Refining a minibinder against a Pseudomonas HigB family toxin

The target was a type II toxin-antitoxin system HigB family toxin from Pseudomonas, or possibly one domain of it: MRLIGREKLTPLQGKGDRAEKWLRGWVAEIISAHWKQPADVNEQFPNSSLKGDGVFHFPVESCGVAIQLMIAFPQGVALITDLISEDKHEH

The starting design was a 66-residue minibinder: SSSVSEEEVEKVVKLIRKYLEEVKKEGVKDEDEVFEKVFPKVKPYLNSQELLEIFVDVILEYFENQ

Computed backbone of the complex, before any changes:
């Protein structure tokens, strides 16, 4: 897949070694992937959640954050669109 | 699915092209940067898989023609 918007991952760079290692692996897996349909995504990332309309959430290890990815399957393009807080515990 | 009208497509394509002209005037040449600058401005209108795919196609065609 062609991965676009990797600069949106910058806030995750300081979240610790485990999160950073997971993130590097996640990026490498997506770049190497040849996803043709939504089921291919969940097969490779069982913890991913399809939100509808080509939108997927990927929980980041130990961060309380999920990456929102929008996928145009015919074009082979994956767009990083947002970081989603899974728990609102930032007070 | 035929959930998206031709009228909606035309409106969204016009909007994408408008913002592409703006980034062109700014001298933006990097494809990732163009996606990053245009996407937030059109995101409220990309409410279906079909419109998302159209957005990606319009951006890719823009770079093919540069």
């Amino acid at each position: 897949m062609r991965l676009i918007g990797r600069e949106k991952l910058t806030p995750l760079q300081g979240k610790g070694d485990r999160a950073e290692k997971w993130l590097r692996g996640w990026v490498a897996e997506i770049i190497s992937a040849h996803w043709k349909q939504p089921a291919d995504v969940n097969e490779q990332f069982p913890n991913s959640s399809l939100k509808g309309d080509g939108v997927f959430h990927f929980p980041v290890e130990s961060c309380g954050v999920a990456i929102q990815l929008m996928i145009a399957f015919p074009q082979g393009v994956a767009l990083i669109t947002d970081l989603i807080s899974e728990d609102k515990h930032e007070h | 699915s035929s959930s998206v009208s031709e009228e909606e497509v035309e409106k969204v394509v016009k909007l994408i092209r408008k913002y592409l002209e703006e980034v062109k005037k700014e001298g933006v040449k990097d494809e990732d940067e163009v996606f990053e600058k245009v996407f937030p401005k059109v995101k409220p209108y990309l409410n279906s898989q079909e419109l998302l795919e159209i957005f990606v196609d319009v951006i890719l065609e823009y770079f093919e023609n540069q």

The site lay mainly on the target's strands. From the binder's second helix, Phe35 and Phe39 covered target Ile4, Met70, Leu79 and Thr81, while Glu31 paired with target Arg2. The third helix ran from target Asp53 across Ala72, Pro74, Gln75 and Val77. All structures and binding effects here are computed estimates that experiments would have to confirm.

The first trial put tyrosine in place of Phe35, and predicted affinity stayed about level. Either ring rested on target Ile4 and Leu79, so the added hydroxyl seemed to offer little. The starting design was retained.

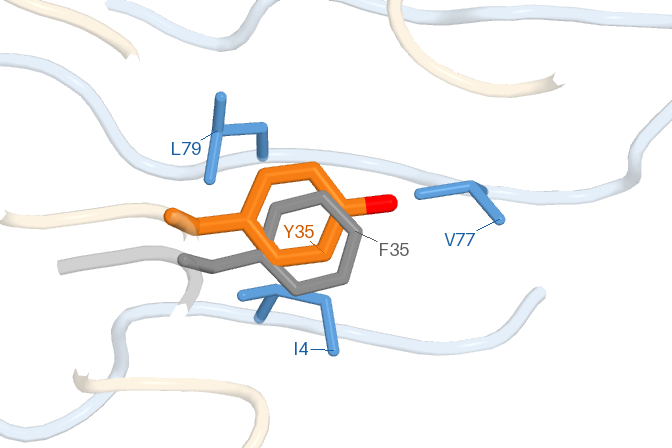
Tyrosine in place of binder Phe35, with the old side chain gray, the new one orange, and target Ile4, Val77 and Leu79 blue. Dashes in these pictures mark polar contacts in a single prediction; the text follows the consensus of the predictions, so the two can differ.

With threonine in place of Asn47 and asparagine in place of Glu53, computed binding went up. Loop position 47 only grazed target Asp53, before and after. On the third helix, Asn53 kept the contact with target Pro74, lost Ala72 and hydrogen-bonded through its own backbone to Gln75. Binder Glu36 also gained a hydrogen bond to the backbone of target Gly5. Removing a charge beside nonpolar residues may have helped, but neither replacement was tested alone. Both were carried forward.

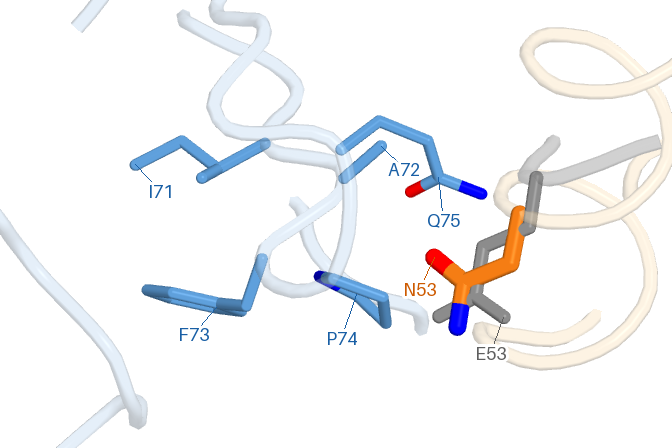
Asparagine in place of binder Glu53, beside target Ile71 through Gln75.

Lysine in place of Glu31, together with phenylalanine in place of Asp32, made a far poorer predicted binder than the best design so far. Both of these second-helix acids had formed salt bridges with target Arg2, and Asp32 had also touched target Ile4. The variant could not be placed reliably. Losing both acids and setting a positive charge near arginine was a plausible cause.

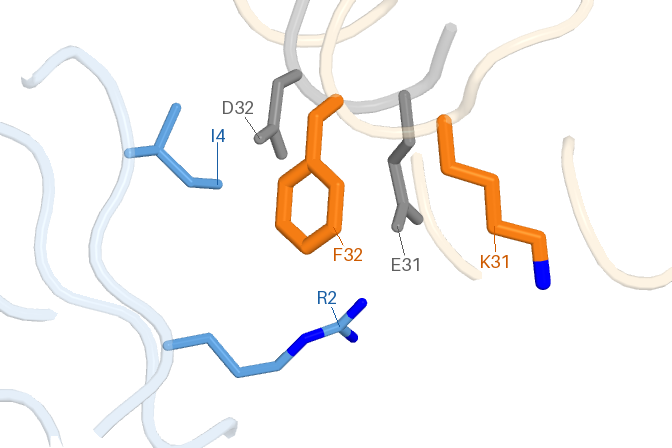
Lysine and phenylalanine in place of binder Glu31 and Asp32, with target Arg2 and Ile4.

Histidine in place of Glu36 left computed binding essentially unchanged and was not kept. The glutamate had hydrogen-bonded to target Gly5 but sat near the like charge of Glu7. Histidine instead lay against target Gly5, Lys8 and Leu79. Meanwhile, binder Asp32 lost its salt bridge to target Arg2 and approached Glu7, so gains and losses may have cancelled.

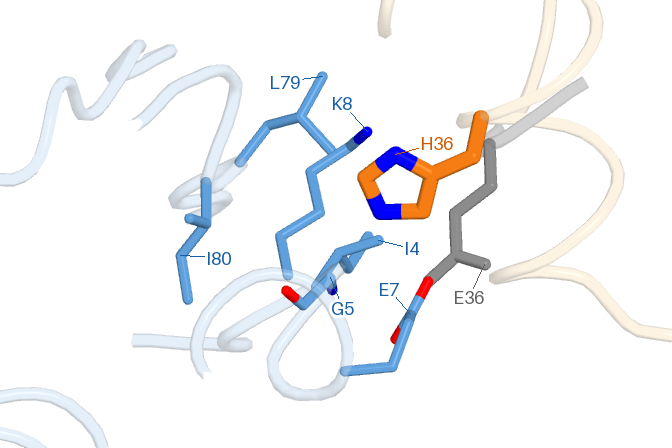
Histidine in place of binder Glu36, near target Gly5, Glu7, Lys8 and Leu79.

The next trial combined aspartate in place of Phe55 with glycine in place of Leu60, and predicted affinity fell sharply. On the third helix, Phe55 had lightly brushed target Leu79, and Leu60 had leaned on target Gln75. No dependable complex emerged. Exchanging hydrophobic side chains for a charge and a flexible glycine could have disturbed the binder's fold as well as its interface.

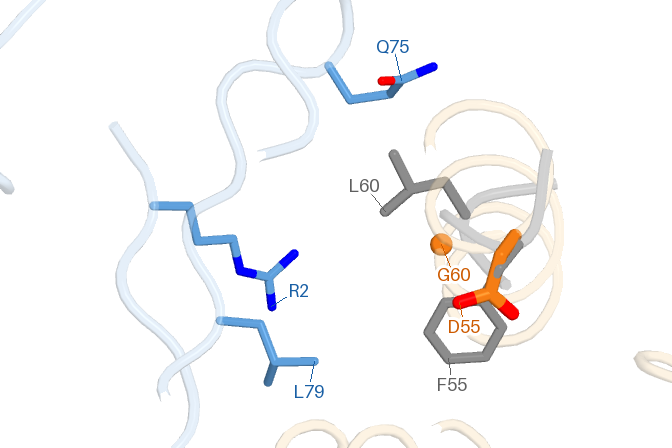
Aspartate and glycine in place of binder Phe55 and Leu60, with target Arg2, Gln75 and Leu79.

With proline in place of Ser48, the design was predicted to bind about as well as before. Both loop residues made only glancing contact with target Asp53, although binder Phe39 lost its contact with target Leu79. A stiffer loop brought no evident benefit, and serine stayed.

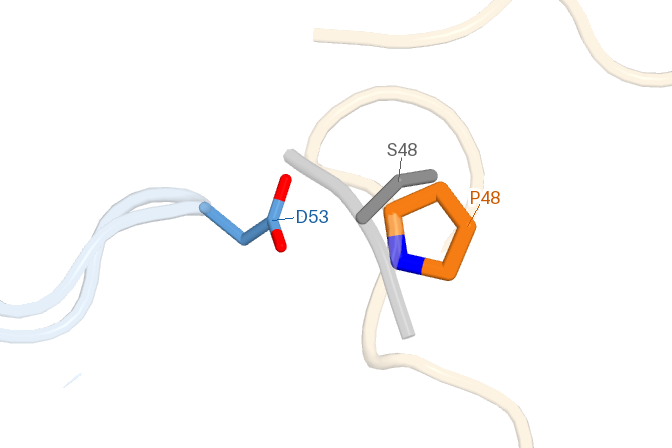
Proline in place of binder Ser48, beside target Asp53.

Histidine in place of Gln49 sent computed binding down. From the third helix, glutamine had rested on target Asp53 and hydrogen-bonded to the backbones of Gly54 and Ile71. The variant's position on the target was uncertain, but a rigid ring probably could not reproduce the reach and geometry of glutamine's amide.

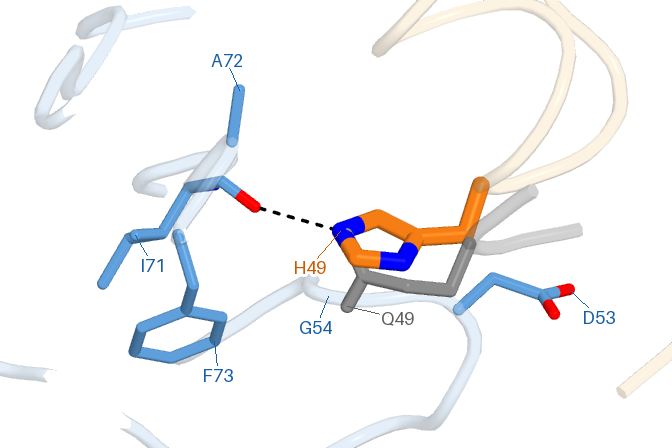
Histidine in place of binder Gln49, near target Asp53, Gly54 and Ile71.

Glutamate in place of both Gln49 and Asn53 gave a poorer predicted binder, with no trustworthy arrangement to inspect. Glutamate resembles glutamine in shape, but its charged side chain cannot donate hydrogen bonds, and at position 49 it might be repelled by target Asp53. The other replacement restored a charge beside target Pro74. Either could have contributed.

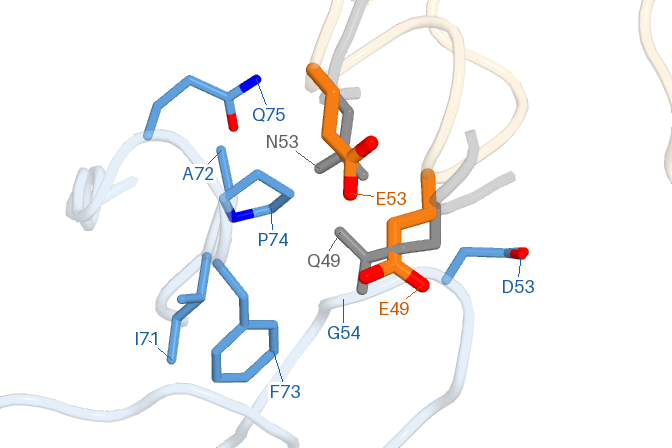
Glutamate in place of binder Gln49 and Asn53, with target Asp53, Gly54 and Ile71 through Gln75.

When methionine was put in place of Glu36, predicted affinity rose. This second-helix position gave up its hydrogen bond to target Gly5, but methionine nestled against Gly5 and Lys8 and brought no negative charge near Glu7. Since histidine had also removed that charge without a net gain, the fit of a flexible, nonpolar chain probably mattered too. This became the best design so far.

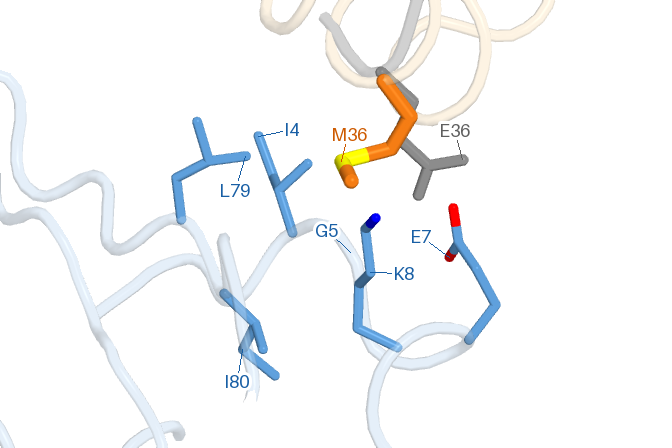
Methionine in place of binder Glu36, near target Gly5, Glu7 and Lys8.

A design with tyrosine in place of Asp57 and phenylalanine in place of Leu60 was predicted to bind worse. Asp57 had hydrogen-bonded to target Gln75, which tyrosine scarcely reached. Phe60 kept leucine's contact with target Gln75 and added Val77. The extra nonpolar contact apparently did not make up for the lost polar one, though the two effects were not separated.

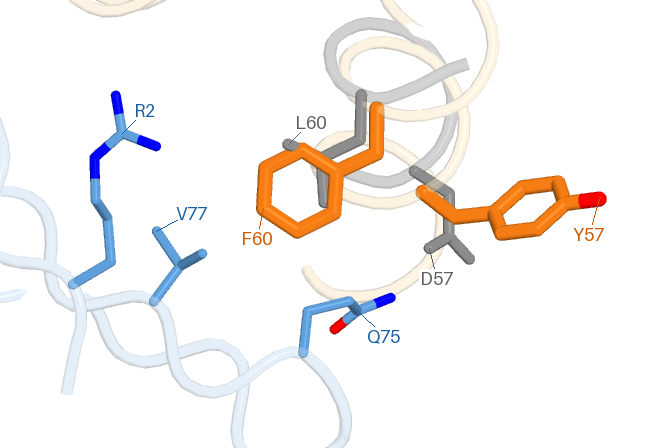
Tyrosine and phenylalanine in place of binder Asp57 and Leu60, with target Arg2, Gln75 and Val77.

Asparagine in place of Ser1 made no appreciable difference to predicted affinity. Neither residue at this end of the binder had any lasting contact with the target, and the replacement was dropped.

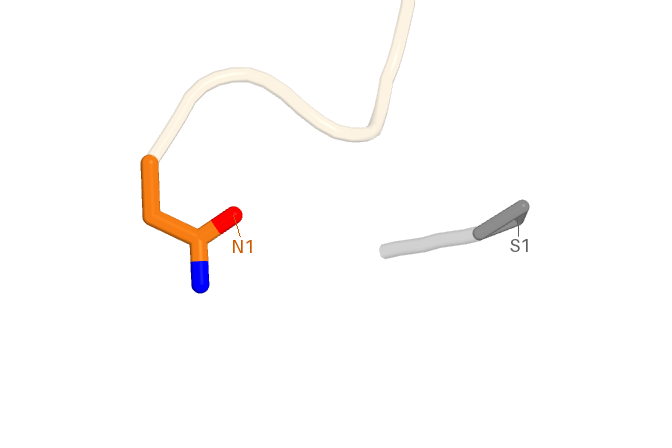
Asparagine in place of binder Ser1, with the old binder laid onto the new pose and no target residue near enough to draw.

With proline in place of Glu31, computed binding went down. The salt bridge to target Arg2 gave way to a faint touch, although binder Met36 gained contact with target Ile4. Proline has no charge to offer arginine and can strain a helix, either of which could account for the result.

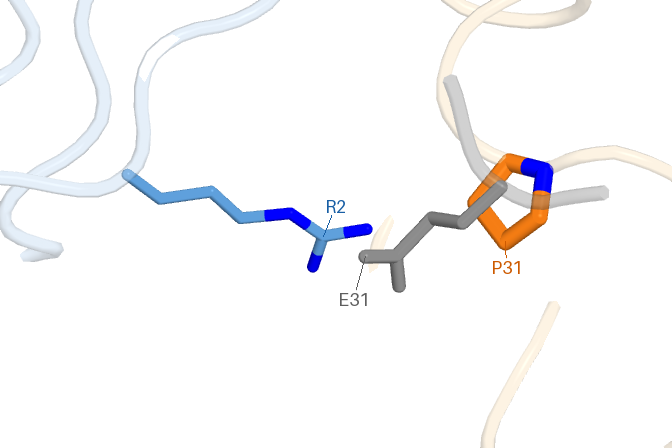
Proline in place of binder Glu31, beside target Arg2.

Tyrosine in place of Phe39 was paired with histidine in place of Gln49, and predicted affinity fell. Tyr39 still covered target Leu79 and Thr81 but lost Met70. His49 stayed against target Asp53 without the hydrogen bonds to Gly54 and Ile71. Histidine alone had already been unfavorable, so tyrosine's share remained unclear.

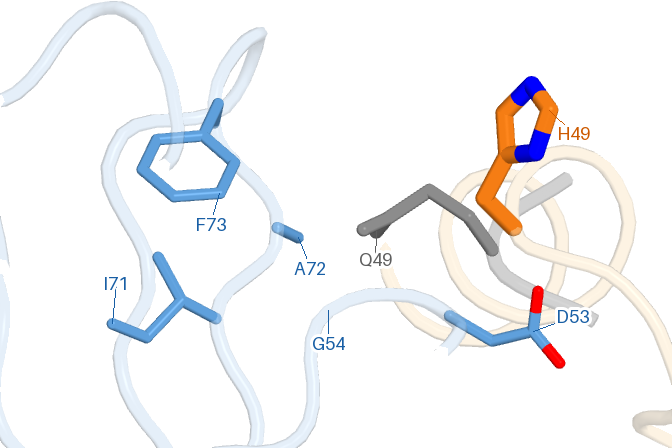
Histidine in place of binder Gln49, with target Asp53, Gly54 and Ile71 through Phe73.

Aspartate in place of both Glu31 and Asn53 produced a poorer predicted binder. Asp31 preserved the salt bridge to target Arg2, and Asp53 preserved both the contact with target Pro74 and the backbone hydrogen bond to Gln75. The contacts therefore did not explain the loss.

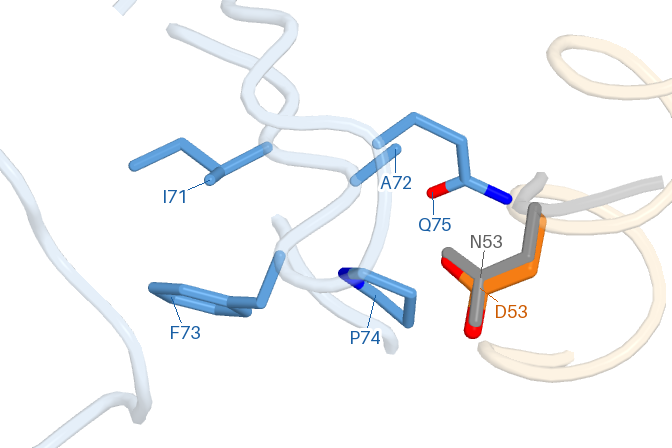
Aspartate in place of binder Asn53, beside target Ile71 through Gln75.

With alanine in place of Glu33, the design was predicted to bind better. Neither residue consistently touched the target, so any explanation had to be indirect. Alanine favors helices, and it may have steadied the second helix or eased charge crowding beside binder Glu31 and Asp32. The replacement was carried forward.

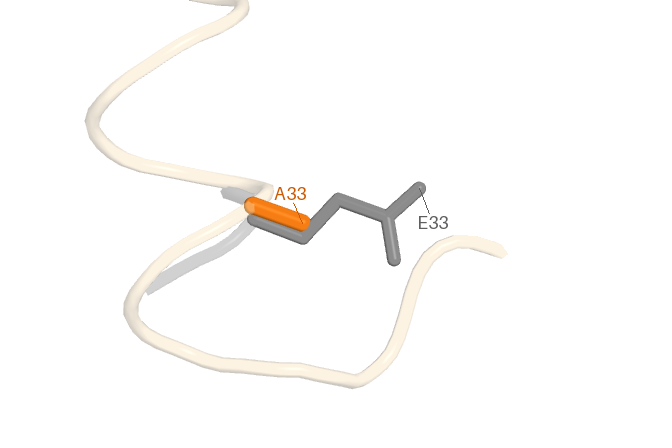
Alanine in place of binder Glu33, with no target residue near enough to draw.

Aspartate in place of Asn53 was then tried alone, and computed binding went down. In the best design so far, Asn53 contacted only target Pro74. Aspartate kept that contact and added a hydrogen bond from its backbone to target Gln75, while binder Leu52 lost touch with target Ile71. A negative charge here seemed costly despite the added bond, consistent with the earlier trials involving acids at this position.

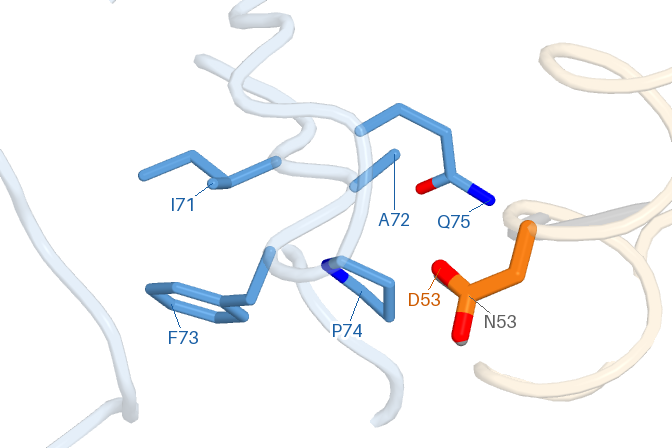
Aspartate in place of binder Asn53, near target Ile71, Pro74 and Gln75.

Threonine in place of Ile16 came with lysine in place of Ser48, and predicted affinity rose. Position 16, on the first helix, had no stable target contact in either form, and lysine, like serine, only skimmed target Asp53. Attraction to that acid was possible, but the contacts offered no clear explanation and neither replacement could be credited alone. Both were kept.

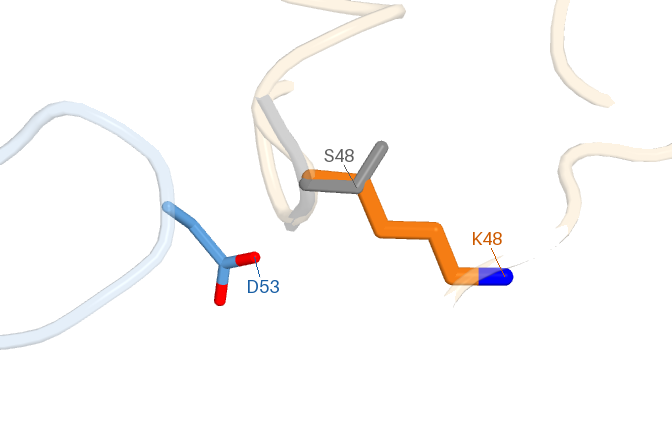
Lysine in place of binder Ser48, beside target Asp53.

The overall best design carried Thr16, Ala33, Met36, Thr47, Lys48 and Asn53. It had a confidently modelled interface and was a far better predicted binder than the start: SSSVSEEEVEKVVKLTRKYLEEVKKEGVKDEDAVFMKVFPKVKPYLTKQELLNIFVDVILEYFENQ

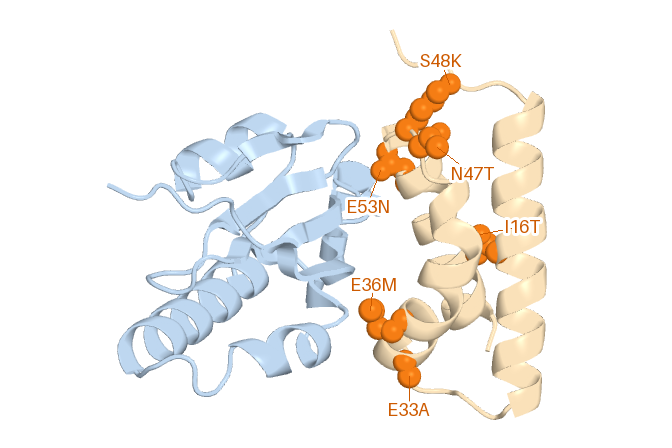
The whole final complex, with the target pale blue, the binder pale orange and the side chains that differ from the start as orange spheres.

For this target, the predictions favor a nonpolar center edged by well-matched polar groups. Aromatic rings at binder positions 35 and 39 cover target Ile4, Met70, Leu79 and Thr81, while aliphatic Leu52, Val56 and Leu60 extend the binder's surface over target Met70, Ile71, Ala72, Gln75 and Val77. Around them, the favored residues are glutamate at 31 for target Arg2, aspartate at 32 for the backbone of Gly5, glutamine at 49 for the backbones of Gly54 and Ile71, and aspartate at 57 for Gln75. The predictions also favor methionine at 36, against target Gly5 and Lys8, and neutral asparagine at 53, against target Pro74.

They argue against proline at binder position 31, histidine at 49 and an acid at 53. Less specifically, the paired replacements warn against removing both acids at 31 and 32, stripping the hydrophobic side chains from 55 and 60, or putting aromatic rings at both 57 and 60.